Designing a nanobody against phosphomannomutase

The target is phosphomannomutase from Synergistales.

Target sequence: MLSDIPVYYSTAETRVPCSEETKFEVIEKIKESALKDFDAITVDGVRILYPRGWGLVRASNTQPVLVARAEGKTQKDLEEYAADLKYRMMKAGVEDFDWEY

Starting nanobody binder, numbered sequentially along the chain: QVQLVETGGGSVQAGDSLTLSCAASERLSRIALLGWYRQVPGKEREPVAALLVFSGRTNYADSVEGRFTISRDNAKNTMYLRMSSLKPEDTAVYYCAAIALSGRGRLRTYWGQGTQVTVSS

Structure prediction before any mutation:
Amino acid sequence: MLSDIPVYYSTAETRVPCSEETKFEVIEKIKESALKDFDAITVDGVRILYPRGWGLVRASNTQPVLVARAEGKTQKDLEEYAADLKYRMMKAGVEDFDWEY
Amino acid sequence: QVQLVETGGGSVQAGDSLTLSCAASERLSRIALLGWYRQVPGKEREPVAALLVFSGRTNYADSVEGRFTISRDNAKNTMYLRMSSLKPEDTAVYYCAAIALSGRGRLRTYWGQGTQVTVSS
Repeated sequence: MLSDIPVYYSTAETRVPCSEETKFEVIEKIKESALKDFDAITVDGVRILYPRGWGLVRASNTQPVLVARAEGKTQKDLEEYAADLKYRMMKAGVEDFDWEY
Repeated sequence: QVQLVETGGGSVQAGDSLTLSCAASERLSRIALLGWYRQVPGKEREPVAALLVFSGRTNYADSVEGRFTISRDNAKNTMYLRMSSLKPEDTAVYYCAAIALSGRGRLRTYWGQGTQVTVSS
């Protein structure tokens, strides 16, 4: 029996419009940006490894969208990591969006 | 709701400096990111500079790195963009933005109305 499961703070999976023609190029730009500042797992999209959480973005295989999510150990961590990932997405050409929860 | 208000825009010559200011109509709680964006007519709004409030980390567009500096004065609840070595291609409407908690405890993006910066050669 599990006595405790750590509570992490997260966004919901958020779908963000991105054209079929550009979505993989956008992912590559985000990978490049992230790797300058953080470790990242790049097998399927990019998972940015923040000090106390992570941010994930990948291109959908079936729809013209990116799929993104962020987690943090505290609410403040989540807020910063979600904001950082969104900024990198917009820098790569993604239009403004609001996170879902 | 909170409104962001930019000031300090105007017309200058290439090589000049200009500082933009951004203030909120009321205090935002728990700001995660403060940013400056710009837009040239007919193009999408693009990020220029960002400040991650908790860590203090900054990030800049490649085209402005080394020339622009984002900063915040916590006492005045005001954000700044100091722009130096201005070029004609920096001509745009500049918007400030904040990603902060709303009254419902969710991250929202708050936008200013924009201020024009025009750089003549």

All structures and outcomes here are computed predictions that no measurement has verified.

Trial 1. Q: Say we change the binder's alanine 50 to leucine, arginine 57 to serine and isoleucine 99 to methionine. Gain, loss, or no real change in binding? A: A large predicted loss. In the starting design, Ala50 rests on the target's Tyr87, Ile99 rests on its Ala83, and Arg57 makes a salt bridge to its Asp37 while touching its Phe38. The variant has no reliable pose, and no single swap can be blamed. The starting design remains the running best.

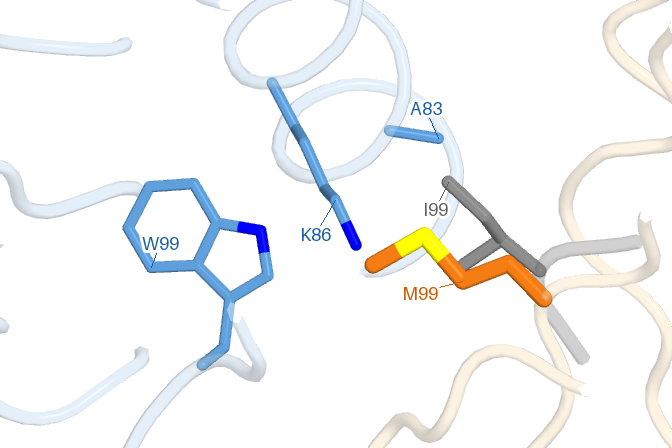
Isoleucine 99 to methionine is shown near target Ala83, Lys86 and Trp99, with the old side chain gray, the new one orange and target residues blue. Dashes in these pictures mark polar contacts in a single prediction; only those that persist from model to model count as bonds in the text.

Trial 2. Q: Could you tell me whether isoleucine 99 to lysine improves this binder's affinity? A: No, predicted affinity drops sharply. Ile99, in the CDR3 loop, lies against Ala83 on a target helix, whereas the lysine variant cannot be placed with confidence. Burying a charge against a methyl group is probably costly.

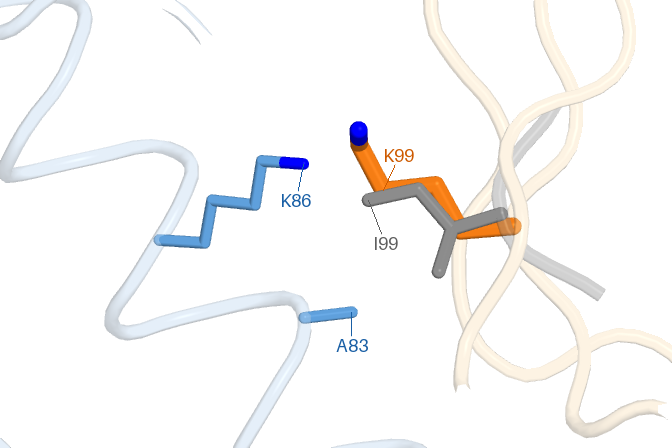
Isoleucine 99 to lysine is shown with target Ala83 and Lys86.

Trial 3. Q: Would changing the binder's isoleucine 99 to tryptophan disrupt binding? A: Yes, binding is predicted to suffer. The contact with target Ala83 again gives way to an uncertain pose. Tryptophan is largely nonpolar, which may explain why it costs less than lysine, but it is probably too bulky here.

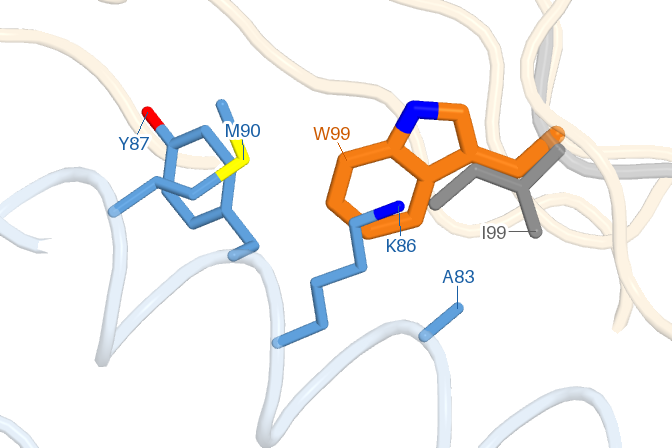
Isoleucine 99 to tryptophan is shown with target Ala83, Lys86, Tyr87 and Met90.

Trial 4. Q: What do the binder swaps alanine 32 to tryptophan, leucine 52 to lysine and leucine 107 to isoleucine do to the interaction? A: They loosen the modelled interaction greatly. Ala32 and Leu107 lie against the target's Glu79, and Leu52 against its Glu80 and Asp84. Lysine might seem suited to those acids, yet no dependable pose emerges. Crowding at position 32 or lost packing at 52 could be responsible.

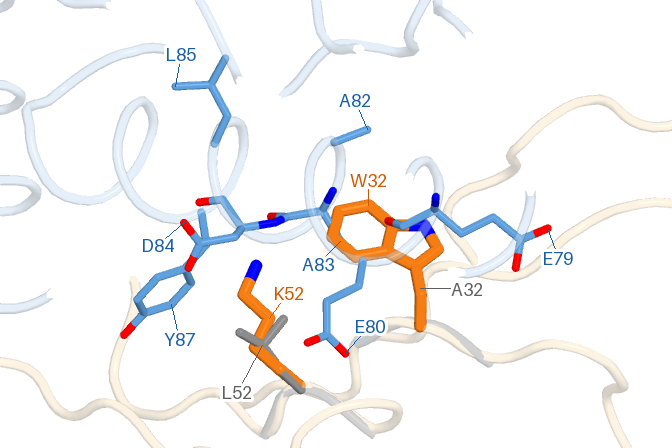
Alanine 32 to tryptophan and leucine 52 to lysine are overlaid on the earlier pose, near target Glu79, Glu80 and Asp84.

Trial 5. Q: Will arginine 104 to serine let the binder engage the target more strongly? A: Yes, more strongly, by prediction. Neither side chain at this CDR3 position keeps a lasting contact with the target, and binder Arg57 even loses its salt bridge to target Asp37, so the contacts do not explain the gain. Ser104 joins the running best.

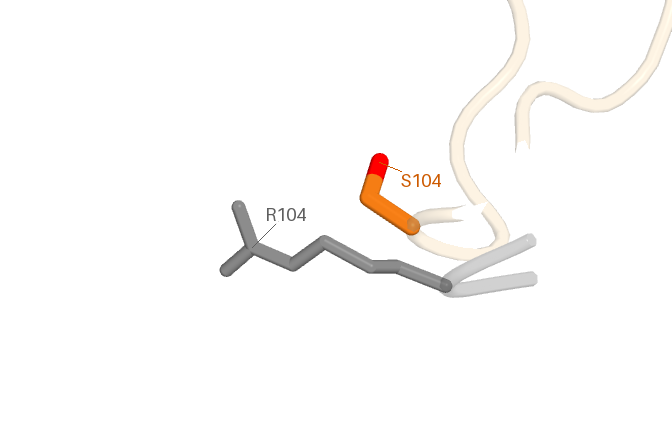
Arginine 104 to serine is shown with no target residue close enough to draw.

Trial 6. Q: Suppose someone swaps the binder's arginine 30 to lysine, phenylalanine 54 to methionine and leucine 101 to phenylalanine. Is that an upgrade for binding? A: No, a predicted downgrade. Arg30 leans on target Lys76 and forms a salt bridge with target Glu79, while Lys30 only grazes Lys76. Met54 keeps the contacts with target Lys76 and Glu80 and adds Asp77, and Phe101 stays on Glu79. Other contacts come and go, so the cause is unclear.

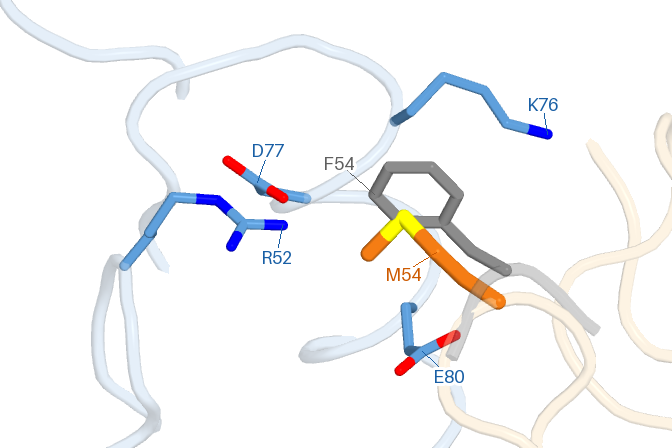
Phenylalanine 54 to methionine is shown with target Lys76, Asp77 and Glu80.

Trial 7. Q: Say we engineer valine 53 to threonine and phenylalanine 54 to leucine into the binder. Gain, loss, or no real change? A: A predicted gain. These CDR2 residues behave much as before: Thr53 brushes target Glu80, and Leu54 sits against target Lys76 and Glu80, keeping a backbone hydrogen bond to the latter. Elsewhere, binder Ser29 gains a backbone hydrogen bond to Lys76, and binder Arg57 regains its salt bridge. Binder Arg30 loses its bridge to target Glu79, which therefore seems dispensable. Both swaps enter the running best, with neither credited alone.

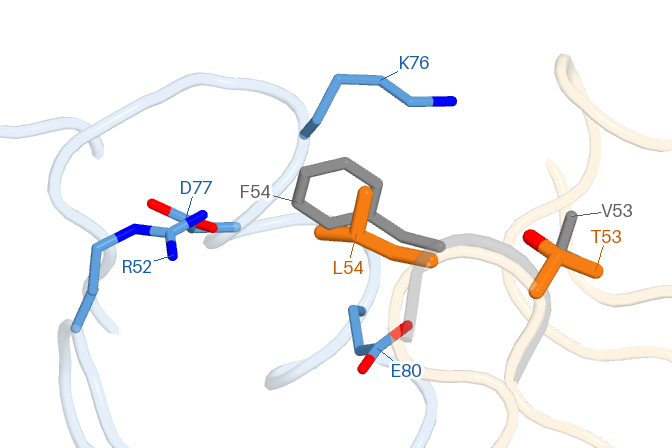
Valine 53 to threonine and phenylalanine 54 to leucine are shown with target Lys76, Asp77 and Glu80.

Trial 8. Q: Could you tell me whether alanine 50 to leucine, serine 55 to phenylalanine and arginine 106 to leucine improve the binder's affinity? A: No, computed affinity falls steeply. Beforehand, Ala50 touches target Tyr87, Ser55 hydrogen-bonds to target Glu80, and Arg106 meets target Glu100 and Tyr101. Afterwards the pose is uncertain. Phenylalanine lacks serine's hydroxyl, and Leu50 may crowd Tyr87, but neither effect is isolated.

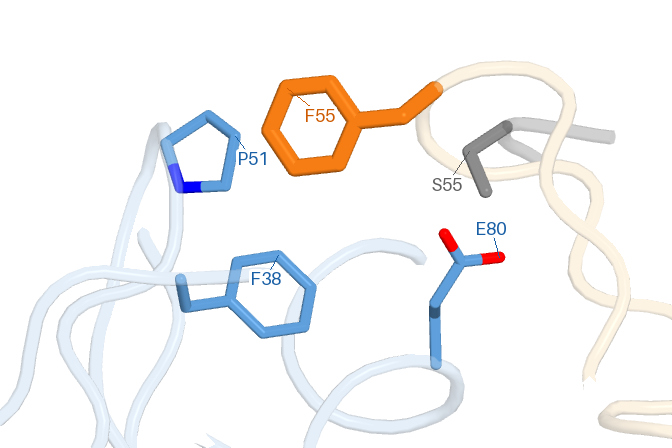
Serine 55 to phenylalanine is overlaid on the earlier pose, near target Phe38, Pro51 and Glu80.

Trial 9. Q: Would changing the binder's leucine 54 to tryptophan and arginine 57 to serine disrupt binding? A: Yes, predicted binding is badly disrupted. Trp54 keeps leucine's contacts with target Lys76 and Glu80, but Ser57 gives up both the salt bridge to target Asp37 and the packing against target Phe38. Serine may be too short to cover that ring, though tryptophan's bulk could also contribute.

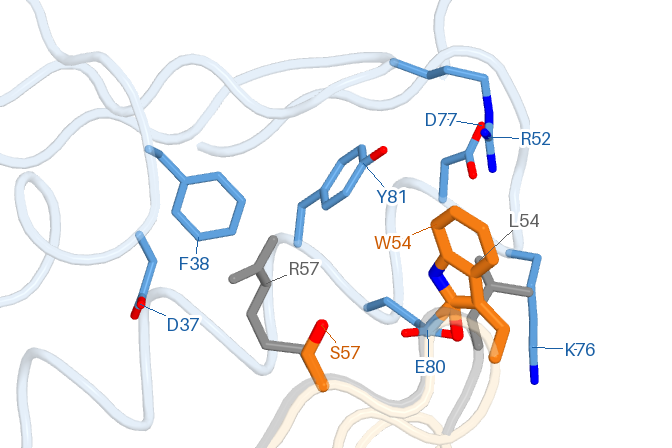
Leucine 54 to tryptophan and arginine 57 to serine are shown with target Asp37, Phe38, Lys76 and Glu80.

Trial 10. Q: What does glycine 105 to leucine in the binder do to the interaction? A: Nothing notable; the modelled interaction holds. Gly105 has no regular partner, and leucine only skims target Tyr101, probably too lightly to matter. Binder Leu101 replaces binder Arg106 against that tyrosine. The running best keeps glycine.

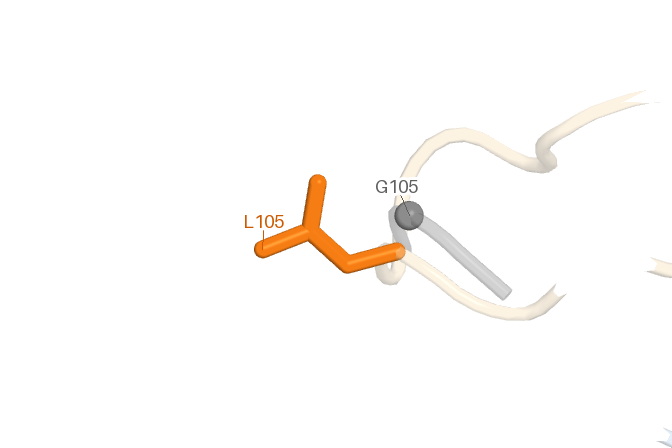
Glycine 105 to leucine is shown with no target residue near enough to draw.

Trial 11. Q: Will arginine 30 to serine let the binder engage the target more strongly? A: No, it is expected to bind about as strongly. In the running best this CDR1 arginine only grazes target Lys76, and serine does likewise, so there seems little to lose. The running best is unchanged.

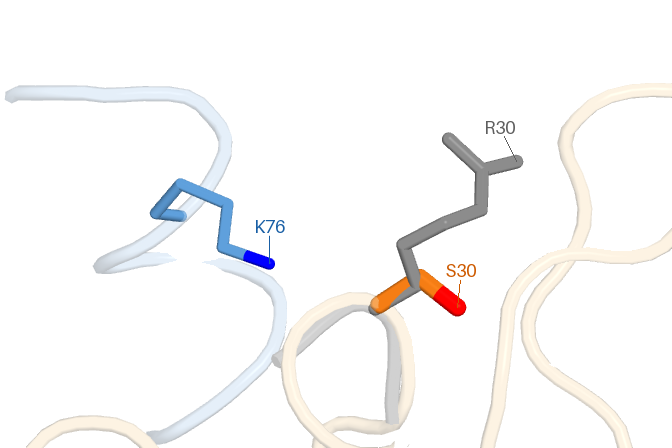
Arginine 30 to serine is shown with target Lys76.

Trial 12. Q: Suppose someone swaps the binder's serine 29 to glutamate, arginine 106 to valine and leucine 107 to methionine. Is that an upgrade? A: No, the prediction is more of a wash. Glu29 retains the backbone hydrogen bond to target Lys76. Val106 loses the salt bridge to target Glu100 and most contact with target Tyr101, while Met107 stays on target Glu79 and also reaches Trp99 and Tyr101. These changes may offset each other, and none is kept.

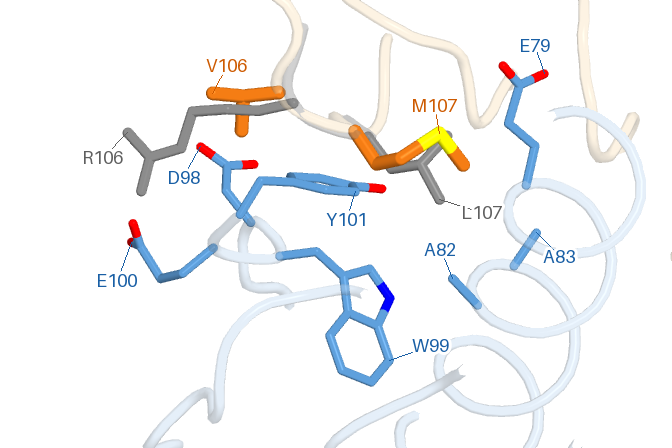
Arginine 106 to valine and leucine 107 to methionine are shown with target Glu79, Trp99, Glu100 and Tyr101.

Trial 13. Q: Say we engineer arginine 30 to serine, alanine 32 to proline and arginine 57 to isoleucine into the binder. Gain, loss, or no real change? A: A predicted gain. Ser30 still skims target Lys76, and Pro32 stays against target Glu79, perhaps stiffening CDR1. Ile57 gives up the salt bridge to target Asp37 but keeps a nonpolar surface on target Phe38, while binder Asn59 gains hydrogen bonds to target Asp37 and Tyr87. Since Ser30 alone makes little difference, the benefit probably involves one or both of the other swaps. All three join the running best.

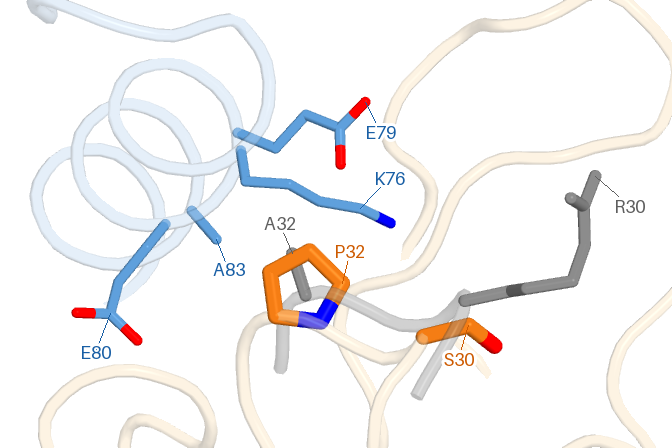
Alanine 32 to proline and arginine 30 to serine are shown with target Lys76, Glu79, Glu80 and Ala83.

Trial 14. Q: Could you tell me whether leucine 52 to serine improves this binder's affinity? A: No, predicted affinity plunges. Leu52 spans Glu80 and Asp84 on the target helix, and with serine the binder finds no convincing placement. Even acidic side chains offer carbon atoms to pack against, and serine is probably too small and polar to use them.

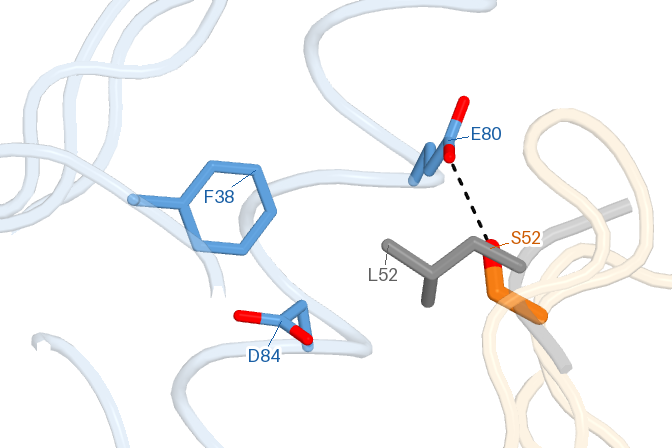
Leucine 52 to serine is shown with target Phe38, Glu80 and Asp84.

Trial 15. Q: Would changing the binder's serine 30 to phenylalanine and arginine 108 to tyrosine disrupt binding? A: Yes, modelled binding weakens. Phe30, like serine, hardly meets target Lys76. Arg108 forms a salt bridge with Asp98 in a target loop, whereas uncharged Tyr108 only brushes target Asp98 and Lys86. The lost charge pair is the likelier cause, though it is not tested alone.

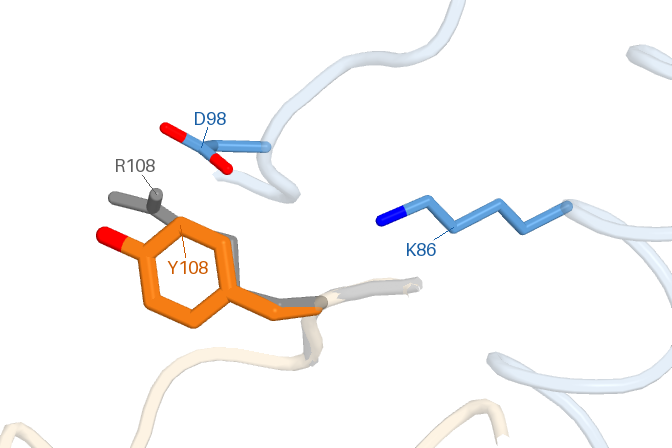
Arginine 108 to tyrosine is shown with target Lys86 and Asp98.

Trial 16. Q: What do the binder swaps alanine 50 to threonine, leucine 54 to arginine and threonine 109 to arginine do to the interaction? A: They are predicted to loosen it severely. Ala50 touches target Tyr87, Leu54 lies on target Lys76, and Thr109 hydrogen-bonds to target Asp96, but the variant has no trustworthy pose. Crowding at Tyr87, repulsion from Lys76 or a lost hydrogen bond could each contribute.

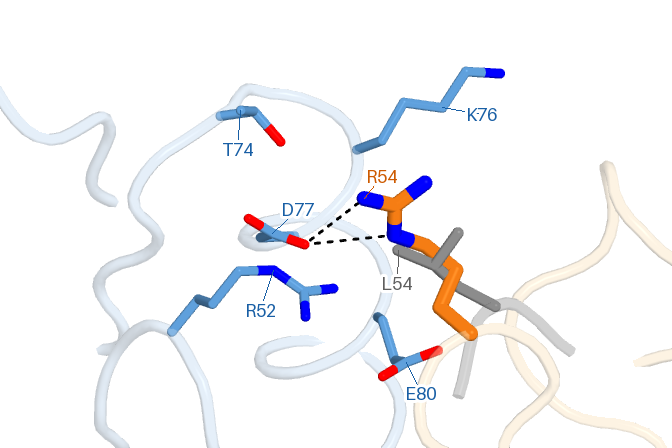
Leucine 54 to arginine is shown with target Arg52, Lys76, Asp77 and Glu80.

Trial 17. Q: Will leucine 52 to lysine, leucine 107 to aspartate and threonine 109 to valine let the binder engage the target more strongly? A: No, far less strongly, by prediction. Leu52 rests on target Glu80 and Asp84, Leu107 covers target Ala82 and Ala83, and Thr109 bonds to target Asp96. The variant's placement is unresolved, plausibly because two nonpolar side chains become charged and a hydroxyl disappears. The running best stands.

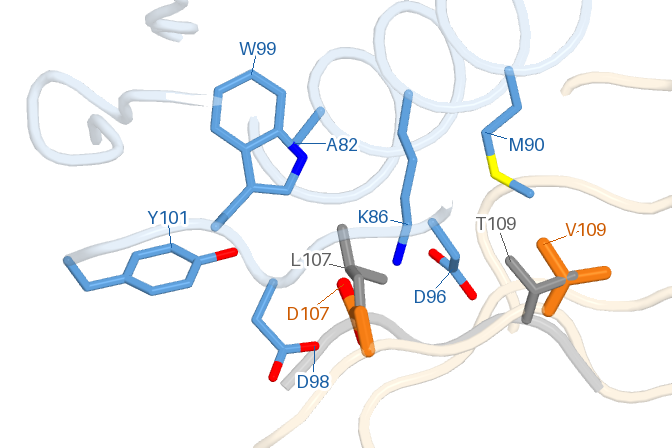
Leucine 107 to aspartate and threonine 109 to valine are overlaid on the earlier pose, near target Ala82, Lys86 and Asp96.

The best design overall comes from trial 13 and is predicted to be far better than the start. It carries Ser30, Pro32, Thr53, Leu54, Ile57 and Ser104.

Final sequence: QVQLVETGGGSVQAGDSLTLSCAASERLSSIPLLGWYRQVPGKEREPVAALLTLSGITNYADSVEGRFTISRDNAKNTMYLRMSSLKPEDTAVYYCAAIALSGSGRLRTYWGQGTQVTVSS

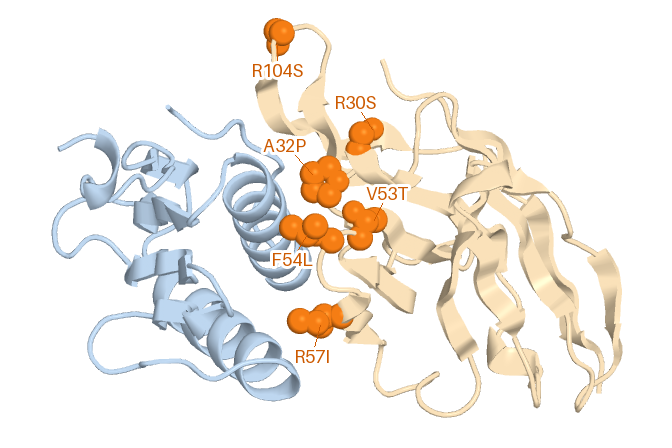
The final complex shows the target in pale blue and the binder in pale orange, with side chains that differ from the start as orange spheres.

The predictions favor a binder that lays modest nonpolar side chains along the target helix from Lys76 to Lys91, despite that helix's many charges. The binder's Pro32 and Leu101 meet target Glu79, its Leu52 spans target Glu80 and Asp84, and its Leu33, Ala50, Ile99 and Leu107 cover the patch around target Ala83 and Tyr87. Single swaps support leucine at binder position 52 and isoleucine at 99 most directly. Combined swaps suggest keeping 50 small, with leucine at 54 and enough side chain at 57 to reach target Phe38.

Around this core, the favored design supplies polar partners: Ser55 and the neighboring backbone for target Glu80, Asn59 for target Asp37, Tyr87 and Lys91, Asp62 and Glu65 for target Lys36, Arg108 for target Asp98, and Thr109 for target Asp96. The binder can do without arginine at 30 and 57, and serine is preferred to it at 104. The predictions argue against lysine or tryptophan at 99 and serine at 52 and, less certainly, against enlarging 50, putting charges at 52, 54 or 107, or removing the polar contacts at 55, 108 and 109.